The target is an inhibitor I9 domain-containing protein from Bacteroidales.

Target sequence: MDKISFELQREMNSRPFGEFDVIITLMEGVNADSLNLKSYRVLMSNILAARLTAKEVQALAQNEGVEAIEPDAQVGIL

Starting nanobody binder, numbered sequentially rather than by an antibody scheme: EVQLLESGGGEVQPGGSLRLSCAASGFTISTGIMSWYRQAPGKQREWVSVILASGRTYYAESVKGRFTISRDNAKNTLYLQMSSLRAEDTAVYYCAKIVDRGDYVVVYWGQGTLVTVKP

This is the structural model for those sequences.
Amino acid sequence: MDKISFELQREMNSRPFGEFDVIITLMEGVNADSLNLKSYRVLMSNILAARLTAKEVQALAQNEGVEAIEPDAQVGIL
Amino acid sequence: EVQLLESGGGEVQPGGSLRLSCAASGFTISTGIMSWYRQAPGKQREWVSVILASGRTYYAESVKGRFTISRDNAKNTLYLQMSSLRAEDTAVYYCAKIVDRGDYVVVYWGQGTLVTVKP
Repeated sequence: MDKISFELQREMNSRPFGEFDVIITLMEGVNADSLNLKSYRVLMSNILAARLTAKEVQALAQNEGVEAIEPDAQVGIL
Repeated sequence: EVQLLESGGGEVQPGGSLRLSCAASGFTISTGIMSWYRQAPGKQREWVSVILASGRTYYAESVKGRFTISRDNAKNTLYLQMSSLRAEDTAVYYCAKIVDRGDYVVVYWGQGTLVTVKP
């Protein structure tokens, strides 16, 4: 759980069956395709954006190639 | 409208230091994703560093330990502190705002500031 930011963990706790727009930071040299994501956007070299369920976030947090997962505050802003 | 204005570029000897500034207007930099890119002559523009809204920072491998990205929210200004400069750091440096629309990514660019590391 140390990879999942406090803010994201709080959102997932309040909406355990929801979907979450997240920023995923990869370890050096990790290929995004190895993460088995259905879809994602590349923000820059090792940083991706995606929309994931809580289960998917938890699974991603166990991946050795993932350094951090946090909310993508830009998506869904009115 | 989003405007980004870089300054602080110049000539420097190898091993030297420079601080680049990027004055932002039309948005609050603390709420966005701000980045530095650079483009050397004859090469593609490449990513250098990013600071996320959370304050987390990340760096290209080629600059880790030598460059530091930061922001001053009161001045709405992004910085790049460059040290231990090398000839390969010679480039036009661009400030960028990266906007994730959910379906696509939009990047707003500044005009660039030239950094020349003399032999």

Every structure and binding outcome described here is computed, not measured.

What happens on mutating the binder's Val105 to Ile, in CDR3?

Predicted binding is essentially unchanged, so the starting design remains the incumbent, the best design so far and the parent of each new variant. Both side chains rest against the target's Arg41 and Leu43, and the extra carbon of isoleucine finds no new partner.

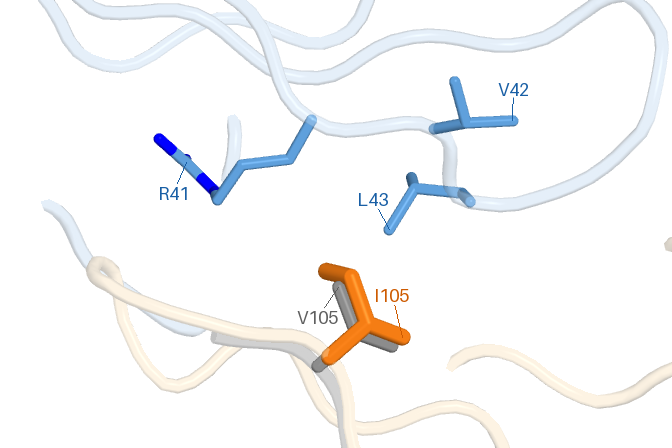
Val105 to Ile beside target Arg41, Val42 and Leu43, with the old side chain gray, the new one orange and target residues blue. In every panel, a dashed line is a polar contact in that particular model; the text counts only contacts that most of the models share.

What about Tyr104 to Gly, next door in CDR3?

The calculation has no clear preference, and the mutation is not kept. Tyrosine only grazes target Arg41, as does glycine, which suggests that the ring contributes little. Binder Ile33 loses touch with target Gln74, and binder Val105 with target Arg41, at no evident cost.

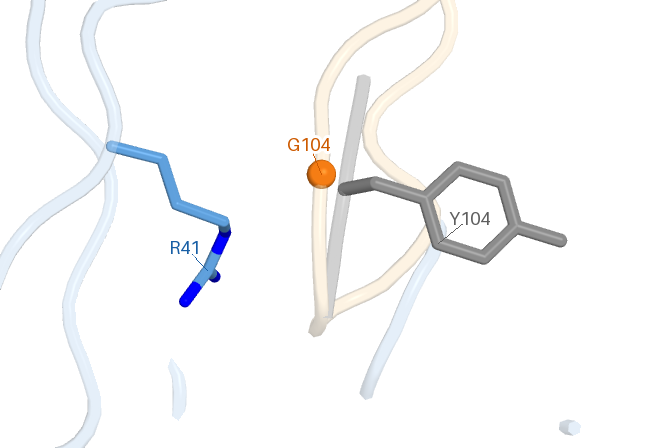
Tyr104 to Gly, with target Arg41.

How does Leu52 to Tyr fare in CDR2?

It is predicted to weaken binding. Leucine lies against target Glu70; tyrosine keeps that contact, reaches the target's Ile23 and hydrogen-bonds to its Thr25. Meanwhile binder Ile33 moves from target Gln74 to Ile23. These contacts do not explain the setback, though the larger ring may be awkward to accommodate.

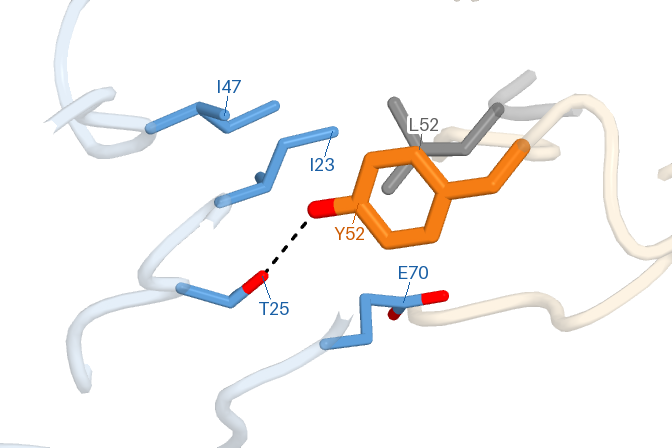
Leu52 to Tyr among target Ile23, Thr25, Ile47 and Glu70.

What does Tyr58 to Phe do in the same loop?

The mutation is computed to be neutral and is left behind. Either ring sits against the target's Thr25 and Glu67, so the hydroxyl seems dispensable in this pose.

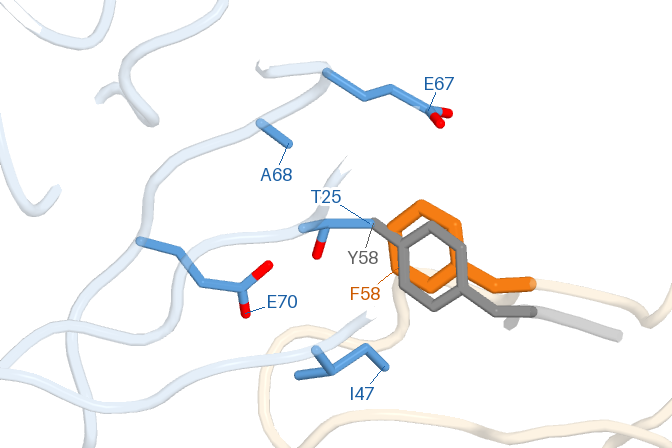
Tyr58 to Phe near target Thr25, Ile47 and Glu67.

What if Leu52 to Val is paired with Ser54 to Thr?

This variant is a poorer predicted binder. Threonine preserves serine's hydrogen bond to target Glu70, but the shorter valine hardly reaches that residue, where leucine rests against it. Looser packing is a plausible cause, although neither mutation is tested alone.

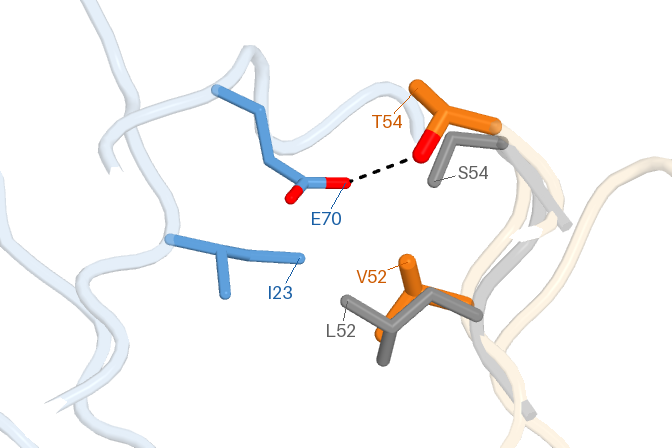
Leu52 to Val and Ser54 to Thr, with target Ile23 and Glu70.

What comes of Ile29 to Ser in CDR1, together with Val105 to Leu?

The pair is predicted to strengthen binding, and this variant becomes the incumbent. Ile29 has no lasting contact with the target, and serine merely brushes its Val75. Leu105 keeps valine's contact with target Leu43 but gives up Arg41.

The larger change is a shift in pose that brings the binder against the target's C-terminal tail. Binder Val2 now meets target Ile77, binder Phe27 covers target Val75, and binder Gly26 forms a backbone hydrogen bond with target Leu78. These gains may outweigh the losses, which include the salt bridge from binder Arg56 to target Glu70. Which mutation drives the shift is unresolved.

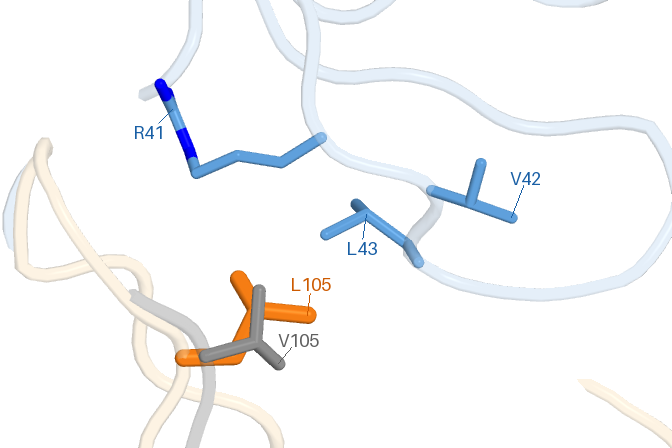
Val105 to Leu beside target Arg41, Val42 and Leu43.

How do Gly26 to Ala and Leu52 to Ile perform together?

They are strongly disfavored by the calculation. The pose moves, position 26 loses its backbone bond to target Leu78, and binder Val2 and Phe27 leave the tail. Ile52 only skims target Ile47 and Glu70, both of which leucine contacts in the incumbent. Glycine may permit a backbone shape that alanine resists, but either mutation could be responsible.

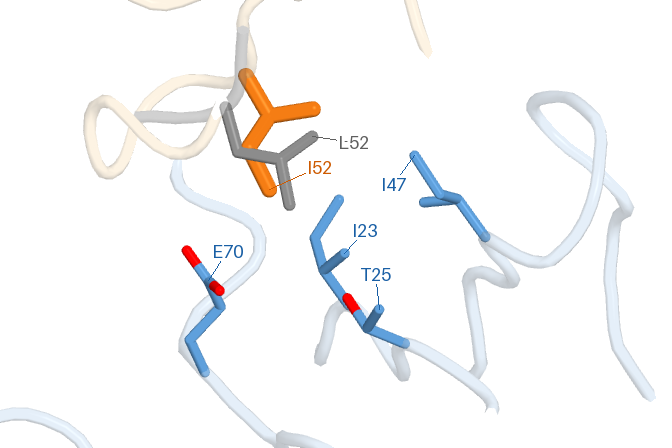
Leu52 to Ile among target Ile23, Thr25, Ile47 and Glu70.

What is the effect of Ile33 to Gly with Ser54 to Arg?

The result is a far poorer predicted binder. No reliable pose emerges, so its contacts cannot be described. In the incumbent, Ile33 leans on target Ile23 and Ser54 hydrogen-bonds to target Glu70 through both backbone and side chain. Removing a hydrophobic support and crowding a small polar site could each do harm, even though arginine's charge complements glutamate.

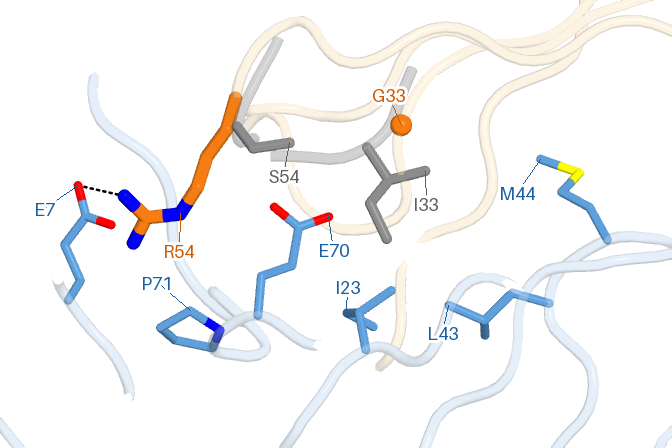
Ile33 to Gly and Ser54 to Arg, with target residues including Ile23, Leu43, Met44 and Glu70.

And Tyr108 to Arg, in CDR3?

This mutation is computed to be unfavorable. The tyrosine ring lies against target Ile77, whereas arginine finds no stable partner, and the tail contacts of binder Val2, Gly26 and Phe27 disappear too. Since this is the only mutation, the ring probably helps hold the nonpolar tail in a way that a charged side chain does not.

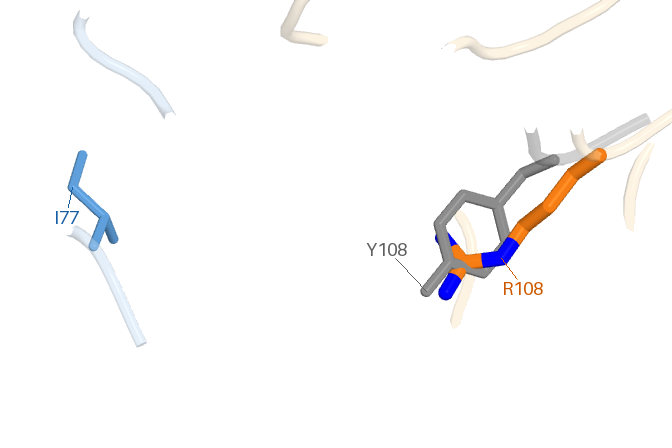
Tyr108 to Arg, with target Ile77.

What follows from Thr31 to Phe and Ile33 to Val, both in CDR1?

Binding is predicted to weaken. Thr31 lightly touches target Val75, while phenylalanine settles on nothing, and position 33 trades target Ile23 for Leu43. CDR3 gains a backbone hydrogen bond to target Gln74 and a contact with target Arg41, but these apparently fail to compensate for binder Val2, Gly26 and Phe27 losing their hold on the tail.

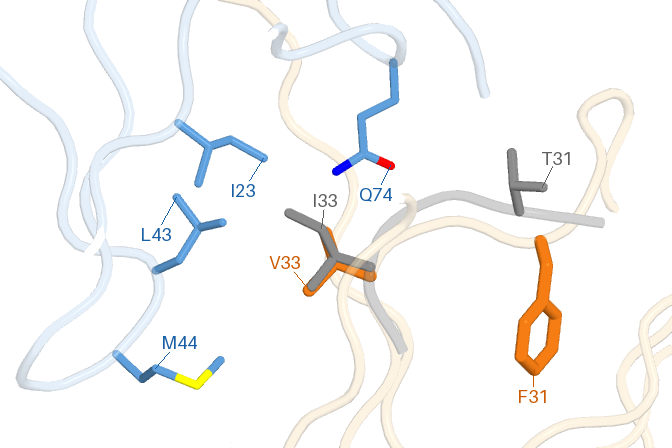
Thr31 to Phe and Ile33 to Val, with target Ile23, Leu43, Met44 and Gln74.

How does Gly26 to Ala behave alongside Asp103 to Gly?

The calculation disfavors the combination. Position 103 stays at the fringe of target Arg41 with either residue. Ala26 again lacks the backbone bond to target Leu78, and binder Val2 and Phe27 disengage, although binder Tyr58 gains a hydrogen bond to target Thr25. The same losses in both Ala26 variants cast suspicion on alanine without isolating it.

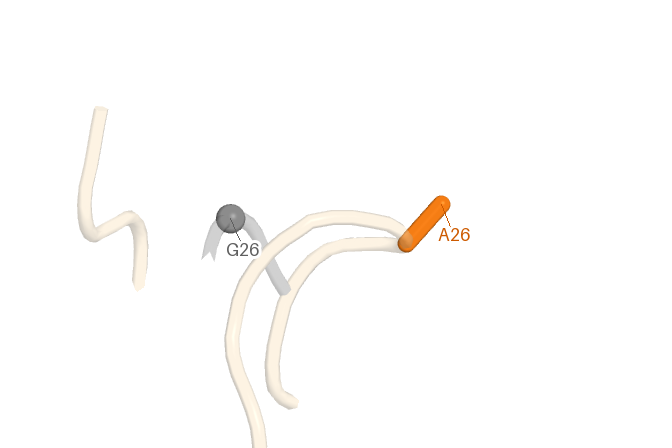
Gly26 to Ala, with the old binder laid onto the new pose and no target residue near enough to draw.

What about Phe27 to Asp combined with Arg56 to Ser?

This is a poorer predicted binder than the incumbent. Phe27 spans target Val75 and Ile77, a hydrophobic surface ill suited to aspartate, which makes no lasting contact. Ser56 hydrogen-bonds to target Glu70 but gives up arginine's salt bridge to target Glu67 and its contact with Ala68. The pose shifts and backbone bonds to the tail break; both mutations may contribute.

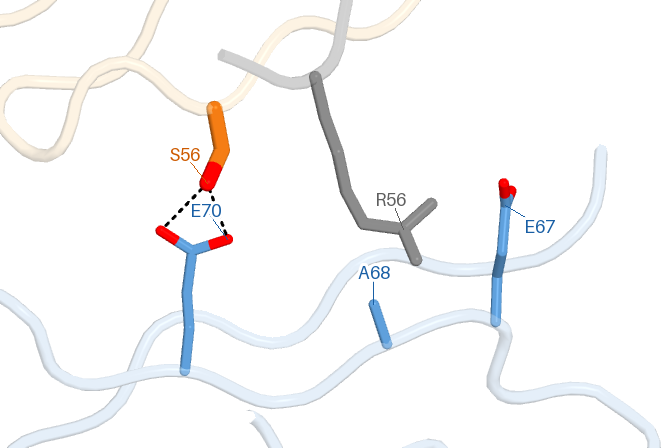
Arg56 to Ser near target Glu67, Ala68 and Glu70.

Where do Thr28 to Ile and Tyr104 to Asp lead?

Together they are computed to be unfavorable. Thr28 hydrogen-bonds to the backbone of target Gly76 through both its own backbone and its hydroxyl, and also touches target Leu78. Isoleucine has no hydroxyl and retains none of this, and neighboring tail contacts go as well. Position 104 remains marginal to target Arg41, so the loss of threonine is the likelier cause.

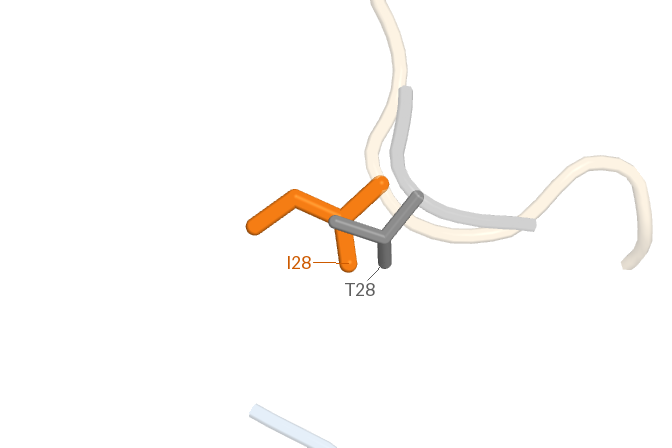
Thr28 to Ile, with the old binder superimposed on the new pose and no target residue within drawing range.

What happens with Ala53 to Pro in CDR2 and Leu105 to Ile?

The variant is a better predicted binder and takes over as the incumbent. Alanine scarcely reaches target Glu70, whereas proline nestles against target Ile23 and Ala73. Ile105 keeps target Leu43 and recovers Arg41, while binder Ile98 gains contacts with target Leu43 and Met44. Fuller nonpolar packing may explain the gain. Ile105 is no better than valine in the starting design, which hints at proline, but that comparison involves a different parent.

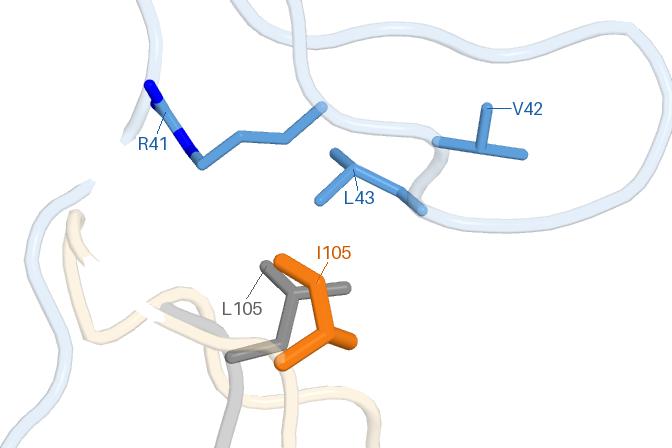
Leu105 to Ile beside target Arg41, Val42 and Leu43.

How does Asp100 to Thr play out in CDR3?

It is favored by the calculation and is carried forward in a new incumbent. Aspartate forms a salt bridge with target Arg41 and touches Leu43, but it also sits close to the target's negatively charged Asp72. Neutral threonine hydrogen-bonds to Asp72 instead. Turning a repulsion into a hydrogen bond seems to be worth more than the salt bridge, though changes in packing elsewhere, such as binder Leu52 reaching target Ile23, may help.

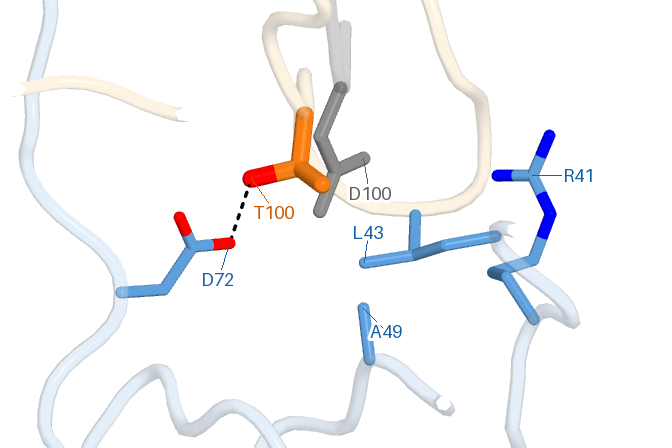
Asp100 to Thr among target Arg41, Leu43, Ala49 and Asp72.

What do Gly26 to Asp and Phe27 to Leu do as a pair?

They are predicted to weaken binding greatly. Neither new residue holds on to the target, so the backbone bond to its Leu78 and the ring's contacts with its Val75 and Ile77 vanish. Binder Thr28 also loses its bonds to target Gly76. This stretch of CDR1 appears to work as a unit, and the two mutations' effects cannot be separated.

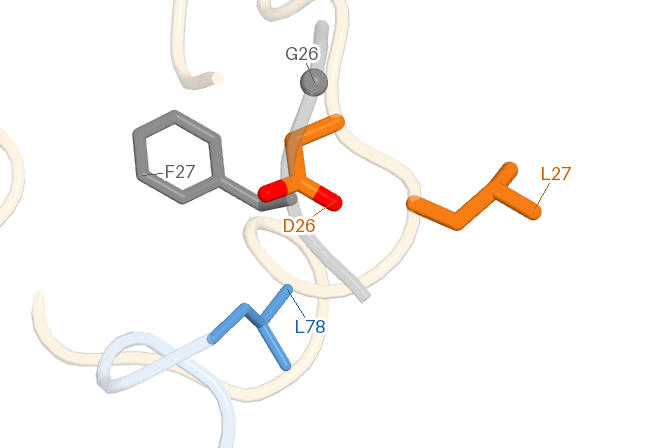
Gly26 to Asp and Phe27 to Leu, with target Leu78 and the old binder laid onto the new pose.

And Gly32 to Ser, on its own?

The mutation is disfavored by the calculation. Glycine lies at the edge of target Ala73 and Val75, and serine at the edge of Gln74. Although the local change is small, binder Val2, Gly26 and Phe27 lose tail contacts, suggesting that the loop needs glycine's small size or backbone freedom here.

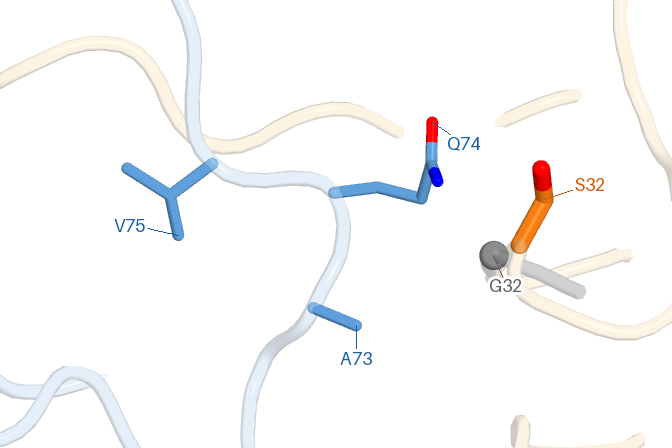
Gly32 to Ser near target Ala73, Gln74 and Val75.

Which design comes out best overall?

It carries Ile29 to Ser, Ala53 to Pro, Asp100 to Thr and Val105 to Ile. It is a far better predicted binder than the starting design, with a confidently modelled interface.

Final sequence: EVQLLESGGGEVQPGGSLRLSCAASGFTSSTGIMSWYRQAPGKQREWVSVILPSGRTYYAESVKGRFTISRDNAKNTLYLQMSSLRAEDTAVYYCAKIVTRGDYIVVYWGQGTLVTVKP

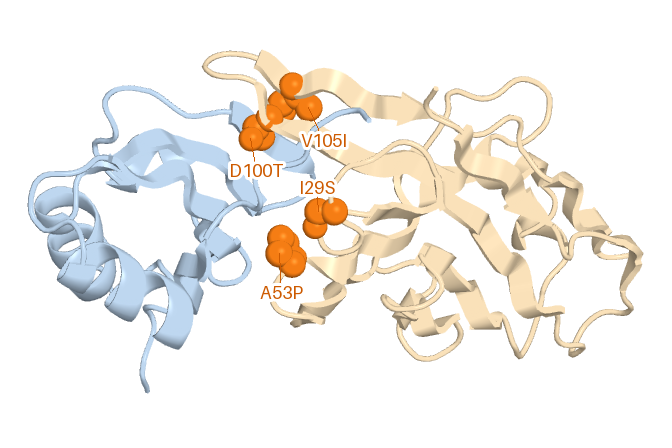
The whole final complex, with the target pale blue, the binder pale orange and side chains that differ from the start as orange spheres.

What does this target want from a binder?

The predictions favor a grip on the target's tail, from Val75 to Leu78. Binder Gly26 and Thr28 supply hydrogen bonds to its backbone, while binder Val2 and the aromatic Phe27 and Tyr108 cover its hydrophobic side chains.

Elsewhere, they favor nonpolar packing: binder Ile33, Leu52 and Pro53 around target Ile23, binder Trp47 and Val50 on target Met44, a ring at binder position 58 against target Thr25, and an aliphatic residue at 105 against target Leu43. Small hydroxyl-bearing residues suit the acidic sites, with binder Ser54 facing target Glu70 and binder Thr100 facing target Asp72.

In the binder, the calculations argue against a negative charge at 100, tyrosine at 52, arginine at 108 and serine at 32. On the evidence of paired mutations, they also favor leaving Gly26, Phe27 and Thr28 alone, since every variant that alters them loses tail contacts and is a poorer predicted binder.